Interviewer: The target is pyridoxamine 5'-phosphate oxidase from an Acidobacteriota bacterium. Its sequence, possibly one domain of the protein, is: MEQQEQHAEQRAERAQPVLQLLQNERHGVLSTLSDKLDGWPYGSLMPFALTPQGEPLVLLSTLAEHTQNVLNDPRVSLFVHDEAGTRENPQAAARATLICLAEALAGKESVAAGERYLERFPQSARLFQMGDFKLFKLKVERIRYIGGFGDMYWVSRNDFAAAGAQ
The binder is a 75-residue minibinder, and it starts as: GEEREREQRERRERFIALLRRFAEAVKAAGSPKGREEFVEFLNFLRMILPDMFDDETARRIAEIFAEYFPEDYAQ

The predicted pose of the binder on its target:
């Protein structure tokens, strides 16, 4: 019992650098599966906010190609990197690929997520009054973290969730 | 072919309608910095809807600016 708890704590600690990266950055590259191009990868620059548990929140327009892709197939990834560090030395800069399932939010959850999104992007306030945008949560399935030379590993859904609960 | 082109035209017109609704809301609110608010809106949309910002849309945006936010430069 003590060994299992200690190992779980060590695994959750490995998720902390991912949470820090997500807290410090505001944009990533969202990869979706193109509906119109028979599943070819489609990349979009994507502003994101975070749930209290650390999962990304994205505001998607019905006008966007990536939104149609997500509605057809919810498998997505979000790539986030330390932008300042990348400019200095891309080989040493932290980065993470979040493997996710996109989920449209509704009801009370959408209201709460909207408040968090507006904290990061107050300029988006009018968009929530217009019916053309919908919040999605990117439910994390697993993460590939690369922190620098030799510092790379996978983070499981459960370890990420445990770290986010702290 | 024809269905794809029609869909693109319909999507562009929906985008232009979105921009006009925003401009109308800003003007109705009497915002003293309405022009700046509209520019910030466009900058955010360029980030999340980059495919909507083609040459035809740029001309339509200029028309919206002229209609709703004319520069009052009586120099």
């Amino acid at each position: 019992m003590e060994q299992q708890e200690q190992h779980a704590e060590q695994r959750a600690e490995r998720a902390q650098p991912v949470l820090q990266l997500l807290q410090n950055e505001r944009h990533g590259v969202l990869s979706t599966l193109s509906d119109k191009l028979d599943g070819w990868p489609y990349g979009s620059l994507m502003p994101f906010a975070l749930t209290p548990q650390g999962e990304p929140l994205v505001l998607l327009s019905t006008l966007a190609e990536h939104t149609q892709n997500v509605l057809n197939d919810p498998r997505v990834s979000l790539f986030v990197h330390d932008e300042a560090g990348t400019r200095e030395n891309p080989q040493a800069a932290a980065r993470a690929t979040l493997i996710c399932l996109a989920e449209a939010l509704a009801g009370k959850e959408s209201v709460a997520a909207g408040e968090r999104y507006l904290e990061r992007f107050p300029q988006s306030a009018r968009l929530f009054q217009m019916g053309d945008f919908k919040l999605f949560k990117l439910k994390v399935e697993r993460i590939r973290y690369i922190g620098g030379f030799g510092d790379m590993y996978w983070v499981s859904r459960n370890d990420f969730a445990a770290a986010g609960a702290q | 072919g024809e269905e794809r082109e029609r869909e693109q035209r319909e999507r562009r017109e929906r985008f232009i309608a979105l921009l006009r609704r925003f401009a109308e809301a800003v003007k109705a609110a009497g915002s003293p910095k309405g022009r700046e608010e509209f520019v910030e809106f466009l900058n955010f949309l360029r980030m999340i809807l980059p495919d909507m910002f083609d040459d035809e849309t740029a001309r339509r945006i200029a028309e919206i600016f002229a209609e709703y936010f004319p520069e009052d430069y009586a120099q």
Structures and outcomes alike are computed with a structure prediction model, not measured. The first step is p.Arg14Gln/p.Phe15Met, two neighbours on the binder's first helix. Is the pair harmful or helpful?

Designer: Neither, apparently: the predictions put it level with the starting design, which stays the running best. Arg14 and Phe15 both lie against the target's Leu63, and so do Gln14 and Met15. Further along, the binder's Phe44 loses the target's Tyr117, Phe121 and Gln123 and gains Phe133. Leu63 is a nonpolar neighbour that may accept several kinds of side chain.

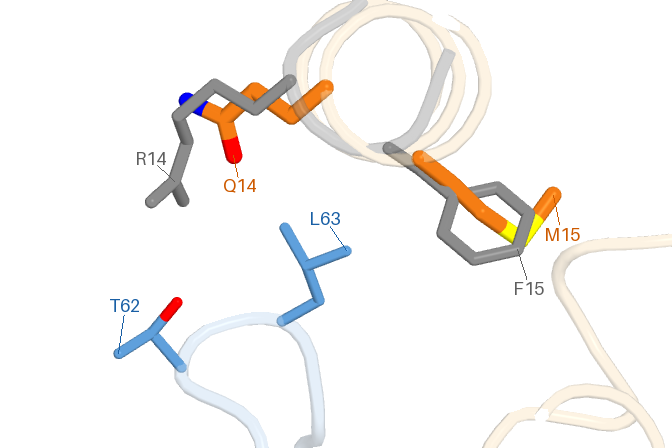
Close-up of p.Arg14Gln/p.Phe15Met, with the old side chains in gray, the new ones in orange, and the target's Thr62 and Leu63 in blue. Here and below, any dashes link polar atoms that lie close in one sampled model; the text goes by what most predictions agree on, which may be fewer bonds.

Interviewer: The next step goes back to Arg14 and adds a loop position: p.Arg14Lys/p.Asp51Glu. Choose one label for it: beneficial, detrimental or neutral.

Designer: Beneficial, by prediction, and both mutations are carried forward. Lys14 still rests on the target's Leu63, much as Arg14 did. The loop changes more. Asp51 hydrogen-bonds to the target's Tyr42, whereas Glu51 hydrogen-bonds to the backbone of the target's Glu65. Glutamate keeps the acid but is longer, which may be what lets it reach the new partner. The two mutations arrive together, so neither can claim the gain.

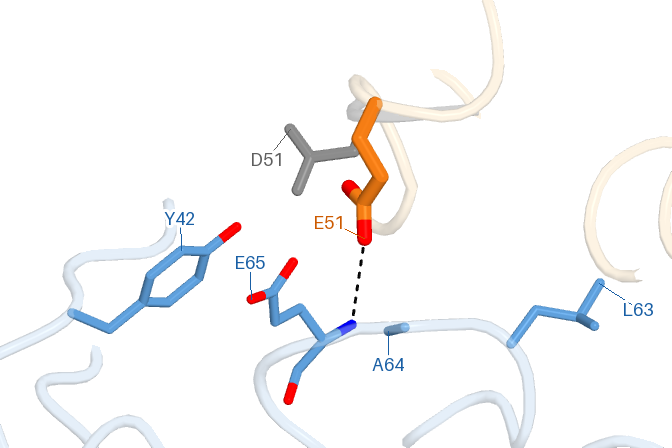
Close-up of p.Asp51Glu, with the target's Tyr42, Leu63, Ala64 and Glu65.

Interviewer: Now p.Phe44Val/p.Leu49Glu, one on the second helix and one in the loop after it. Does this step leave binding intact?

Designer: No, it is predicted to impair binding severely, and the running best stands. Phe44 sits among the target's Tyr117, Phe121, Gln123, Ser124 and Leu127, while Leu49 lies on Ser61, Leu63 and Ala64. With both replaced, the model no longer places either side chain reliably. A likely reason is lost greasy surface: valine is much smaller than phenylalanine, and glutamate brings a charge to a largely nonpolar spot.

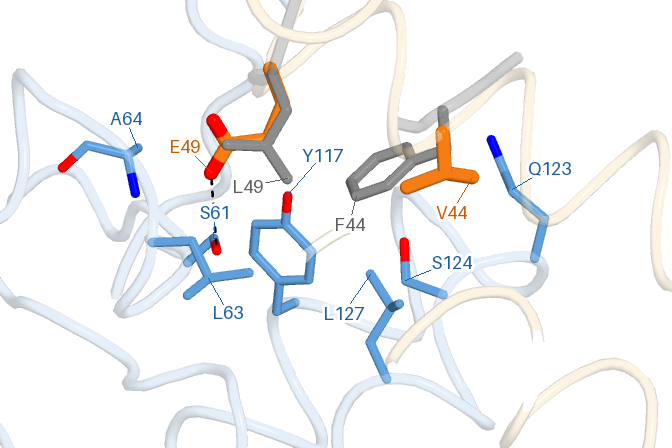
Close-up of p.Phe44Val/p.Leu49Glu, with the target's Ser61, Leu63, Ala64, Tyr117, Gln123, Ser124 and Leu127.

Interviewer: Then p.Phe22Arg/p.Leu45Phe, on the first and second helices. Can you tell me whether it improves or worsens binding to the target?

Designer: Worsens it, by a wide margin in the predictions, so neither mutation is kept. Phe22 lies against the target's Arg126 and Met130, and Leu45 against Phe133. Neither replacement has a dependable position in the model. Arg22 would put a positive charge near the target's own Arg126, a plausible source of repulsion, but the step can't separate that from the effect of the larger Phe45.

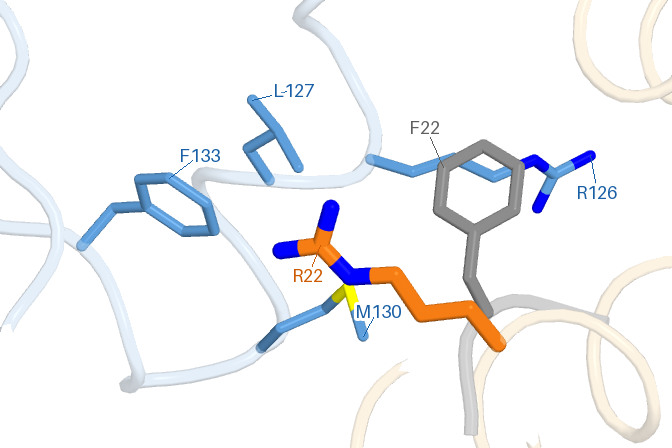
Close-up of p.Phe22Arg, the variant laid onto the earlier design's pose, with the target's Arg126, Leu127, Met130 and Phe133.

Interviewer: The next step is p.Arg11Met/p.Glu51Asn, on the first helix and in the loop. Does it weaken binding?

Designer: Yes, it is expected to, and the running best keeps Arg11 and Glu51. Arg11 sits near the target's Lys36, a like charge, but also hydrogen-bonds to the backbone of Leu63. Met11 touches Leu63 without that bond. Asn51, shorter than glutamate and uncharged, has no steady contact where Glu51 bonded to the backbone of Glu65. Losing two hydrogen bonds at once is a reasonable explanation.

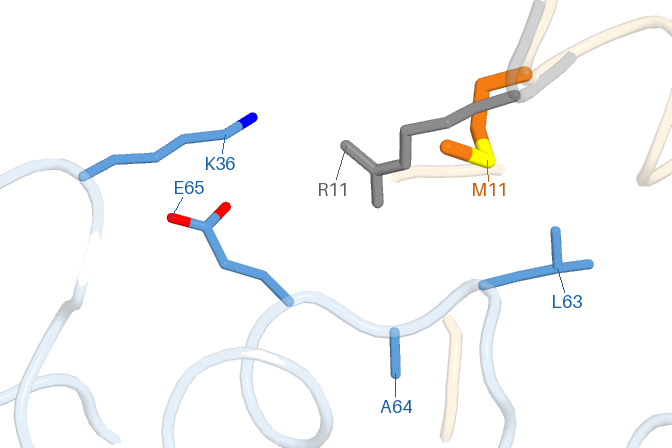
Close-up of p.Arg11Met, with the target's Lys36, Leu63, Ala64 and Glu65.

Interviewer: Two more first-helix positions: p.Arg21Met/p.Ala29Phe. Could this step boost the binder's avidity for the target?

Designer: No, it likely reduces binding, according to the model, and it is set aside. Arg21 forms a salt bridge with the target's Asp132; Met21 carries no charge and finds no steady partner. Ala29 only grazes the target's Arg126, and the much larger Phe29 does no better. The binder's Glu37 also loses its packing against Arg126. The missing salt bridge may account for part of the drop.

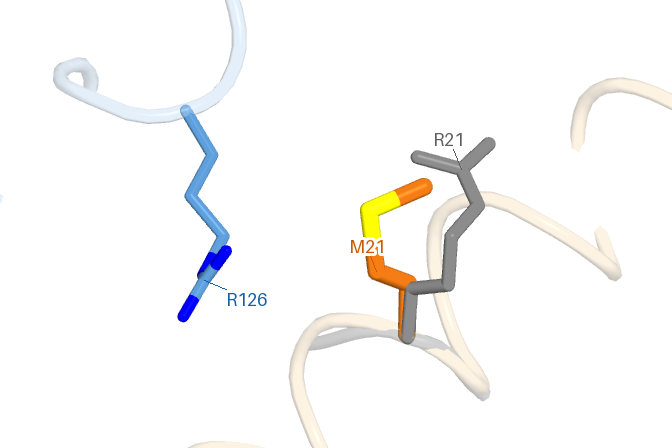
Close-up of p.Arg21Met, the old binder laid onto the new pose, with the target's Arg126.

Interviewer: Next, larger rings on both helices: p.Leu18Trp/p.Met47Phe. Is the pair harmful or helpful?

Designer: Harmful, apparently, at least in the predictions, and the running best is unchanged. Leu18 touches the target's Met130, Asp132 and Phe133; Trp18 keeps Met130, adds Arg126 and loses the other two. Phe47 holds on to Met47's partners, Leu45 and Pro47, and gains His27. Yet the whole binder shifts, and its Phe15 moves from the target's Leu63 to Met130. The added bulk may be forcing that shift.

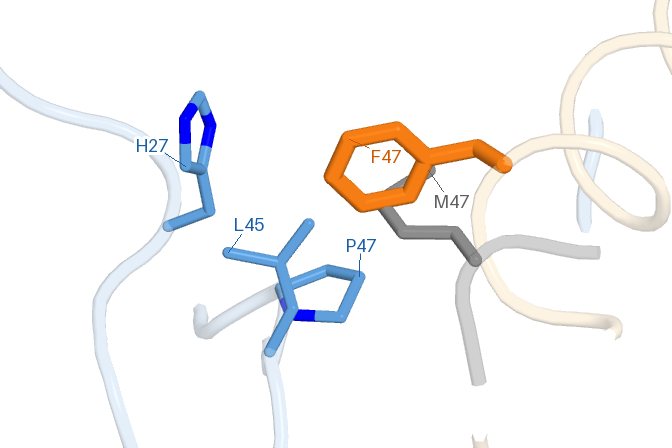
Close-up of p.Met47Phe, with the target's His27, Leu45 and Pro47.

Interviewer: Position 18 again, this time made small, along with the loop leucine: p.Leu18Ala/p.Leu49Met. Choose one label: beneficial, detrimental or neutral.

Designer: Detrimental, on the model's reckoning, so both leucines stay. Met49 keeps all of Leu49's neighbours on the target, Ser61, Leu63 and Ala64. Ala18 has only slight contact with Met130 and Asp132 and none with Phe133. Alanine is probably too short to fill the space leucine occupied, though the pair is not tested apart.

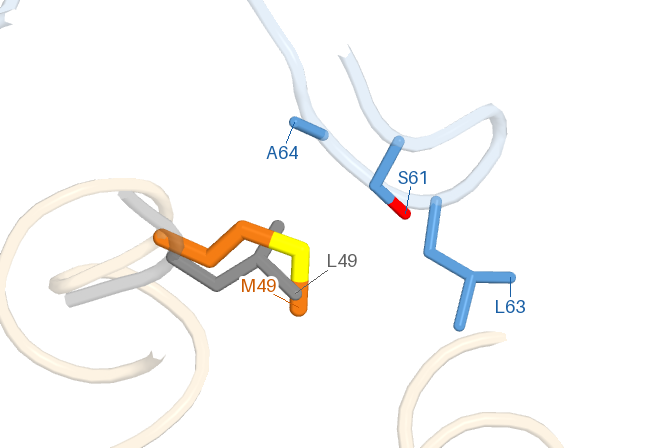
Close-up of p.Leu49Met, with the target's Ser61, Leu63 and Ala64.

Interviewer: A triple on the first helix follows: p.Lys14Gln/p.Leu18Tyr/p.Phe22Val. Does it leave binding intact?

Designer: Yes, essentially untouched, as far as the predictions go; with no gain, the running best stays as it is. The contacts rearrange all the same. Gln14 loses the target's Leu63, Tyr18 keeps Met130 and hydrogen-bonds to Arg126, and Val22 has only a faint touch on Arg126. The binder shifts, costing Arg21 its salt bridge with Asp132, while Arg12 picks up Leu63. Gains and losses may simply offset each other.

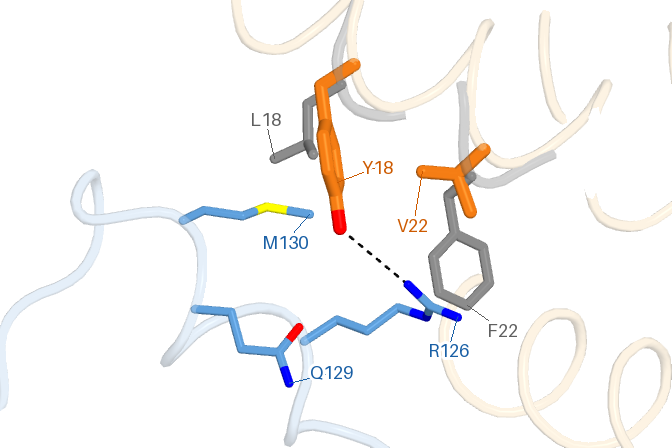
Close-up of p.Leu18Tyr/p.Phe22Val, the old binder laid onto the new pose, with the target's Arg126, Gln129 and Met130.

Interviewer: Another triple, with one mutation on each helix: p.Glu24Arg/p.Phe41Leu/p.Phe65Leu. Can you tell me whether it improves or worsens binding?

Designer: Improves it, by prediction, and all three mutations join the running best. Positions 24 and 65 have no steady contact with the target before or after. Leu41 still meets the target's Leu127, as Phe41 did, and now the binder's Phe22 and Leu45 reach Leu127 too. The smaller leucine may make room for them, but the contacts can't say how much each mutation contributes.

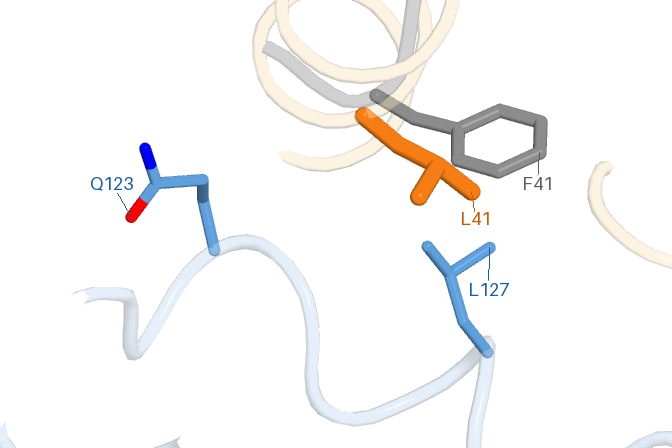
Close-up of p.Phe41Leu, with the target's Gln123 and Leu127.

Interviewer: The next step is p.Val26Arg/p.Leu45Met/p.Leu49Met, spanning the first helix, the second and the loop. Does it weaken binding?

Designer: Yes, and the predicted loss is large, so nothing is carried forward. Val26 rests on the target's Arg126; Arg26 sets a second positive charge beside it, and repulsion is a likely factor. Met45 keeps Phe133 but loses Leu127. Met49 keeps Ser61 and Ala64 and swaps Leu63 for Phe133. The salt bridge between the binder's Glu37 and Arg126 goes as well.

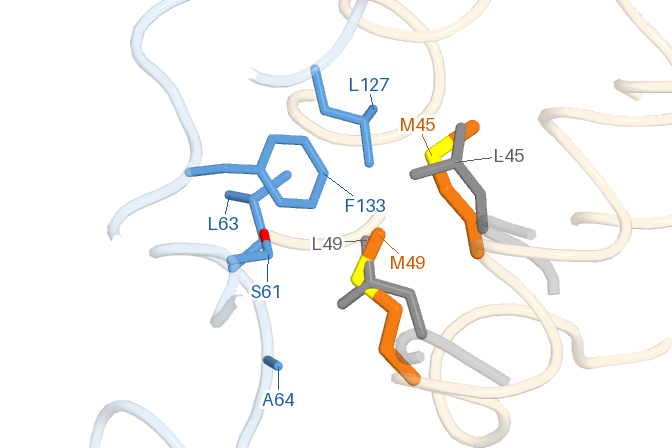
Close-up of p.Leu45Met/p.Leu49Met, with the target's Ser61, Leu63, Ala64, Leu127 and Phe133.

Interviewer: Now p.Arg21Glu/p.Phe22Ile, adjacent on the first helix, with a reversed charge at 21. Could it boost the binder's avidity?

Designer: Yes, it likely boosts binding, in the model's view, and both mutations are kept. The contacts don't explain why. Arg21 gives up its salt bridge with the target's Asp132, and Glu21 lies against Met130 instead. Phe22 touches Leu127, Met130 and Phe133, whereas Ile22 touches Arg126 and Met130. On paper that looks like a loss, so the reason stays open.

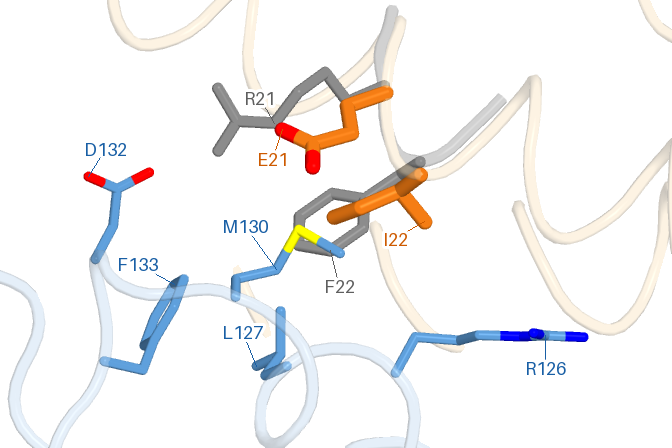
Close-up of p.Arg21Glu/p.Phe22Ile, with the target's Arg126, Leu127, Met130, Asp132 and Phe133.

Interviewer: Two isoleucines on the same helix come next: p.Leu18Ile/p.Val26Ile. Is the pair harmful or helpful?

Designer: Helpful, apparently, and the predicted gain carries both into the running best. Leu18 touches the target's Met130 and Phe133 at this stage; Ile18 keeps them and adds Asp132. Ile26 stays on Arg126, as Val26 did. Isoleucine has slightly more nonpolar surface than valine, which may help at 26, but the step doesn't show which position matters more.

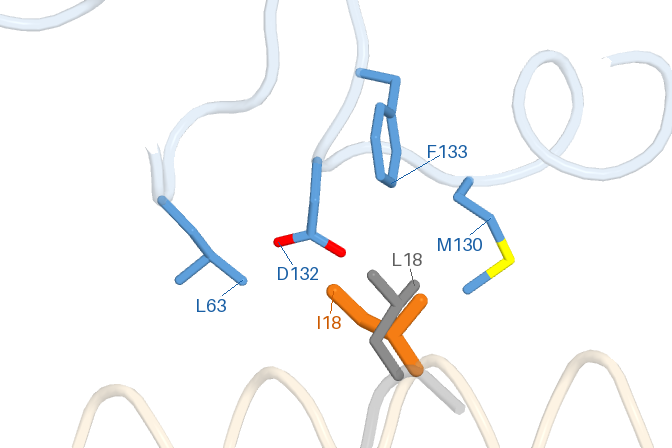
Close-up of p.Leu18Ile, with the target's Leu63, Met130, Asp132 and Phe133.

Interviewer: Then p.Ala29Gly/p.Glu51Gln, one on the first helix and one in the loop. Beneficial, detrimental or neutral?

Designer: Detrimental, and strongly so in the predictions; Ala29 and Glu51 remain. Gly29 loses Ala29's slight contact with the target's Arg126. Gln51 trades the backbone of Glu65 for the backbone of Leu45 and also touches Ser44, so it isn't short of partners. The binder shifts, however, and Lys14 loses Leu63. Glycine tends to loosen helices, which could contribute.

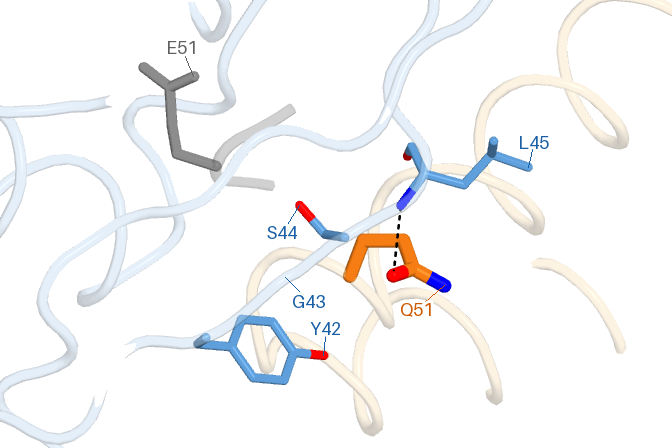
Close-up of p.Glu51Gln, the old binder laid onto the new pose, with the target's Tyr42, Gly43, Ser44 and Leu45.

Interviewer: The loop glutamate changes again, with a second-helix leucine: p.Leu45Tyr/p.Glu51Gly. Does this step leave binding intact?

Designer: No, it is predicted to impair binding heavily, and the running best holds. Tyr45 still meets the target's Leu127 and Phe133, the same pair as Leu45. Gly51 has no side chain to bond with the backbone of Glu65, so that hydrogen bond disappears, a probable part of the cost. Nearby, Ile22 loses Arg126 and Leu49 loses Phe133.

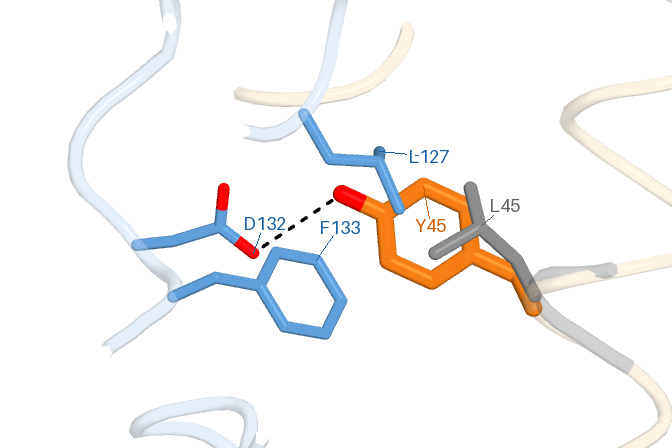
Close-up of p.Leu45Tyr, with the target's Leu127, Asp132 and Phe133.

Interviewer: Next is p.Leu41Phe/p.Phe44Met, both on the second helix. Phenylalanine returns at 41 and leaves 44. Does it improve or worsen binding?

Designer: Worsens it, and by a lot in the model's estimate, so Leu41 and Phe44 stay. The direct contacts don't account for that. Met44 keeps every target neighbour of Phe44: Pro47, Tyr117, Phe121, Gln123, Ser124 and Leu127. Phe41 even adds Arg126 and Met130 to Leu127. What goes missing lies elsewhere, such as Ile18 on Asp132 and Glu21 on Met130. Methionine's lack of an aromatic ring may matter at 44.

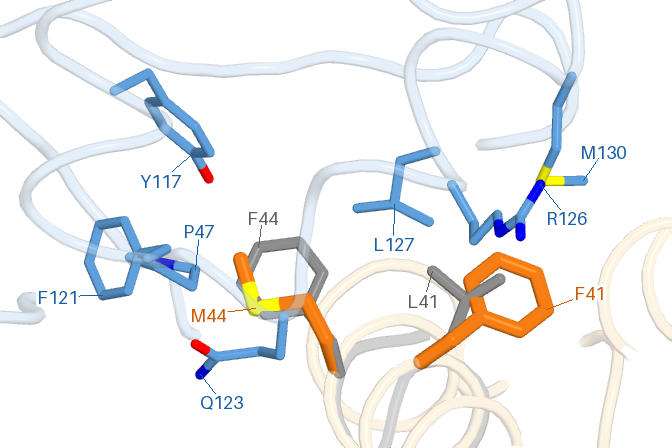
Close-up of p.Leu41Phe/p.Phe44Met, with the target's Pro47, Tyr117, Phe121, Gln123, Arg126, Leu127 and Met130.

Interviewer: Back on the first helix, p.Lys14Arg/p.Ile26Tyr restores the starting residue at 14. Does it weaken binding?

Designer: No, it is predicted to strengthen it, and both mutations become part of the running best. Lys14 only touches the target's Leu63; Arg14 does that and forms a salt bridge with Asp132, the residue Arg21 once held. That new charge pairing is a sensible candidate for the gain. Tyr26 remains on Arg126, although the binder's Glu37 loses its salt bridge there.

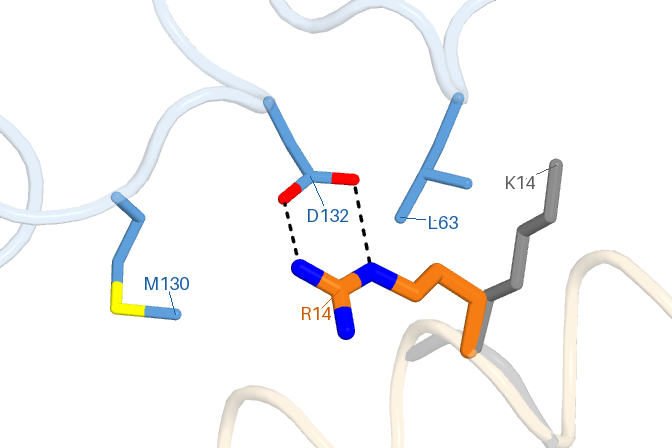
Close-up of p.Lys14Arg, with the target's Leu63, Met130 and Asp132.

Interviewer: And p.Glu21Asp/p.Leu45Met, on the first and second helices. Could it boost the binder's avidity?

Designer: No, it likely reduces binding, by the model's estimate, and neither mutation is adopted. Asp21, one carbon shorter than glutamate, makes only marginal contact with the target's Met130. Met45 keeps Leu127 but loses Phe133, which the binder's Leu49 loses too. Thinner nonpolar contact around Phe133 is a likely contributor.

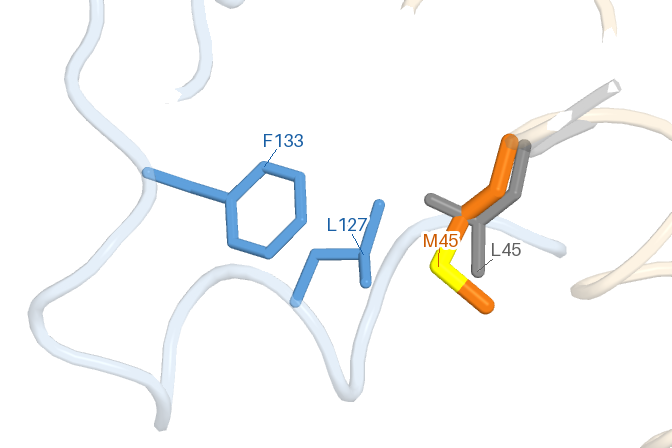
Close-up of p.Leu45Met, with the target's Leu127 and Phe133.

Interviewer: Which design ends up on top?

Designer: The one reached with p.Lys14Arg/p.Ile26Tyr, predicted to be far better than the starting design. Its sequence is: GEEREREQRERRERFIAILREIARAYKAAGSPKGREEFVELLNFLRMILPEMFDDETARRIAEILAEYFPEDYAQ

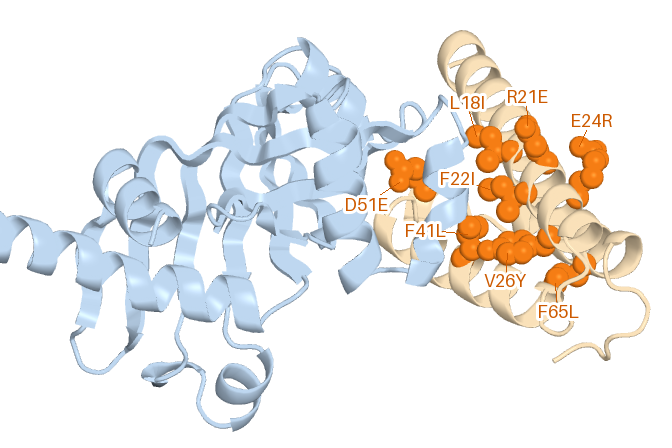
The whole final complex, with the target in pale blue, the binder in pale orange, and the side chains that differ from the start as orange spheres.

Interviewer: So what does this target want from a binder?

Designer: The predictions favor a nonpolar second helix and loop. Phe44 reaches the most target residues, and both valine and methionine there come with large losses. Leu45, against Leu127 and Phe133, and Leu49, near Ser61, Leu63 and Ala64, are best left as leucine; every replacement tried sits in a losing step. Leucine also looks preferable to phenylalanine at 41. All these mutations come in combinations, so the cost of each one is uncertain.

On the first helix, the predictions favor medium-sized isoleucine at 18 and 22, facing Met130 and its neighbours. Tryptophan and alanine at 18 both appear in losing steps. Position 26, beside the target's Arg126, accepts isoleucine or tyrosine, while arginine at 22 or 26 accompanies a large drop, so extra positive charge there is best avoided.

Among the polar positions, Arg14 can pair with Asp132, and Glu51 suits the backbone of Glu65: asparagine, glutamine and glycine at 51 all fall in losing steps. Arg11 is worth keeping for now. Glu21 is favored too, but its contacts don't say why.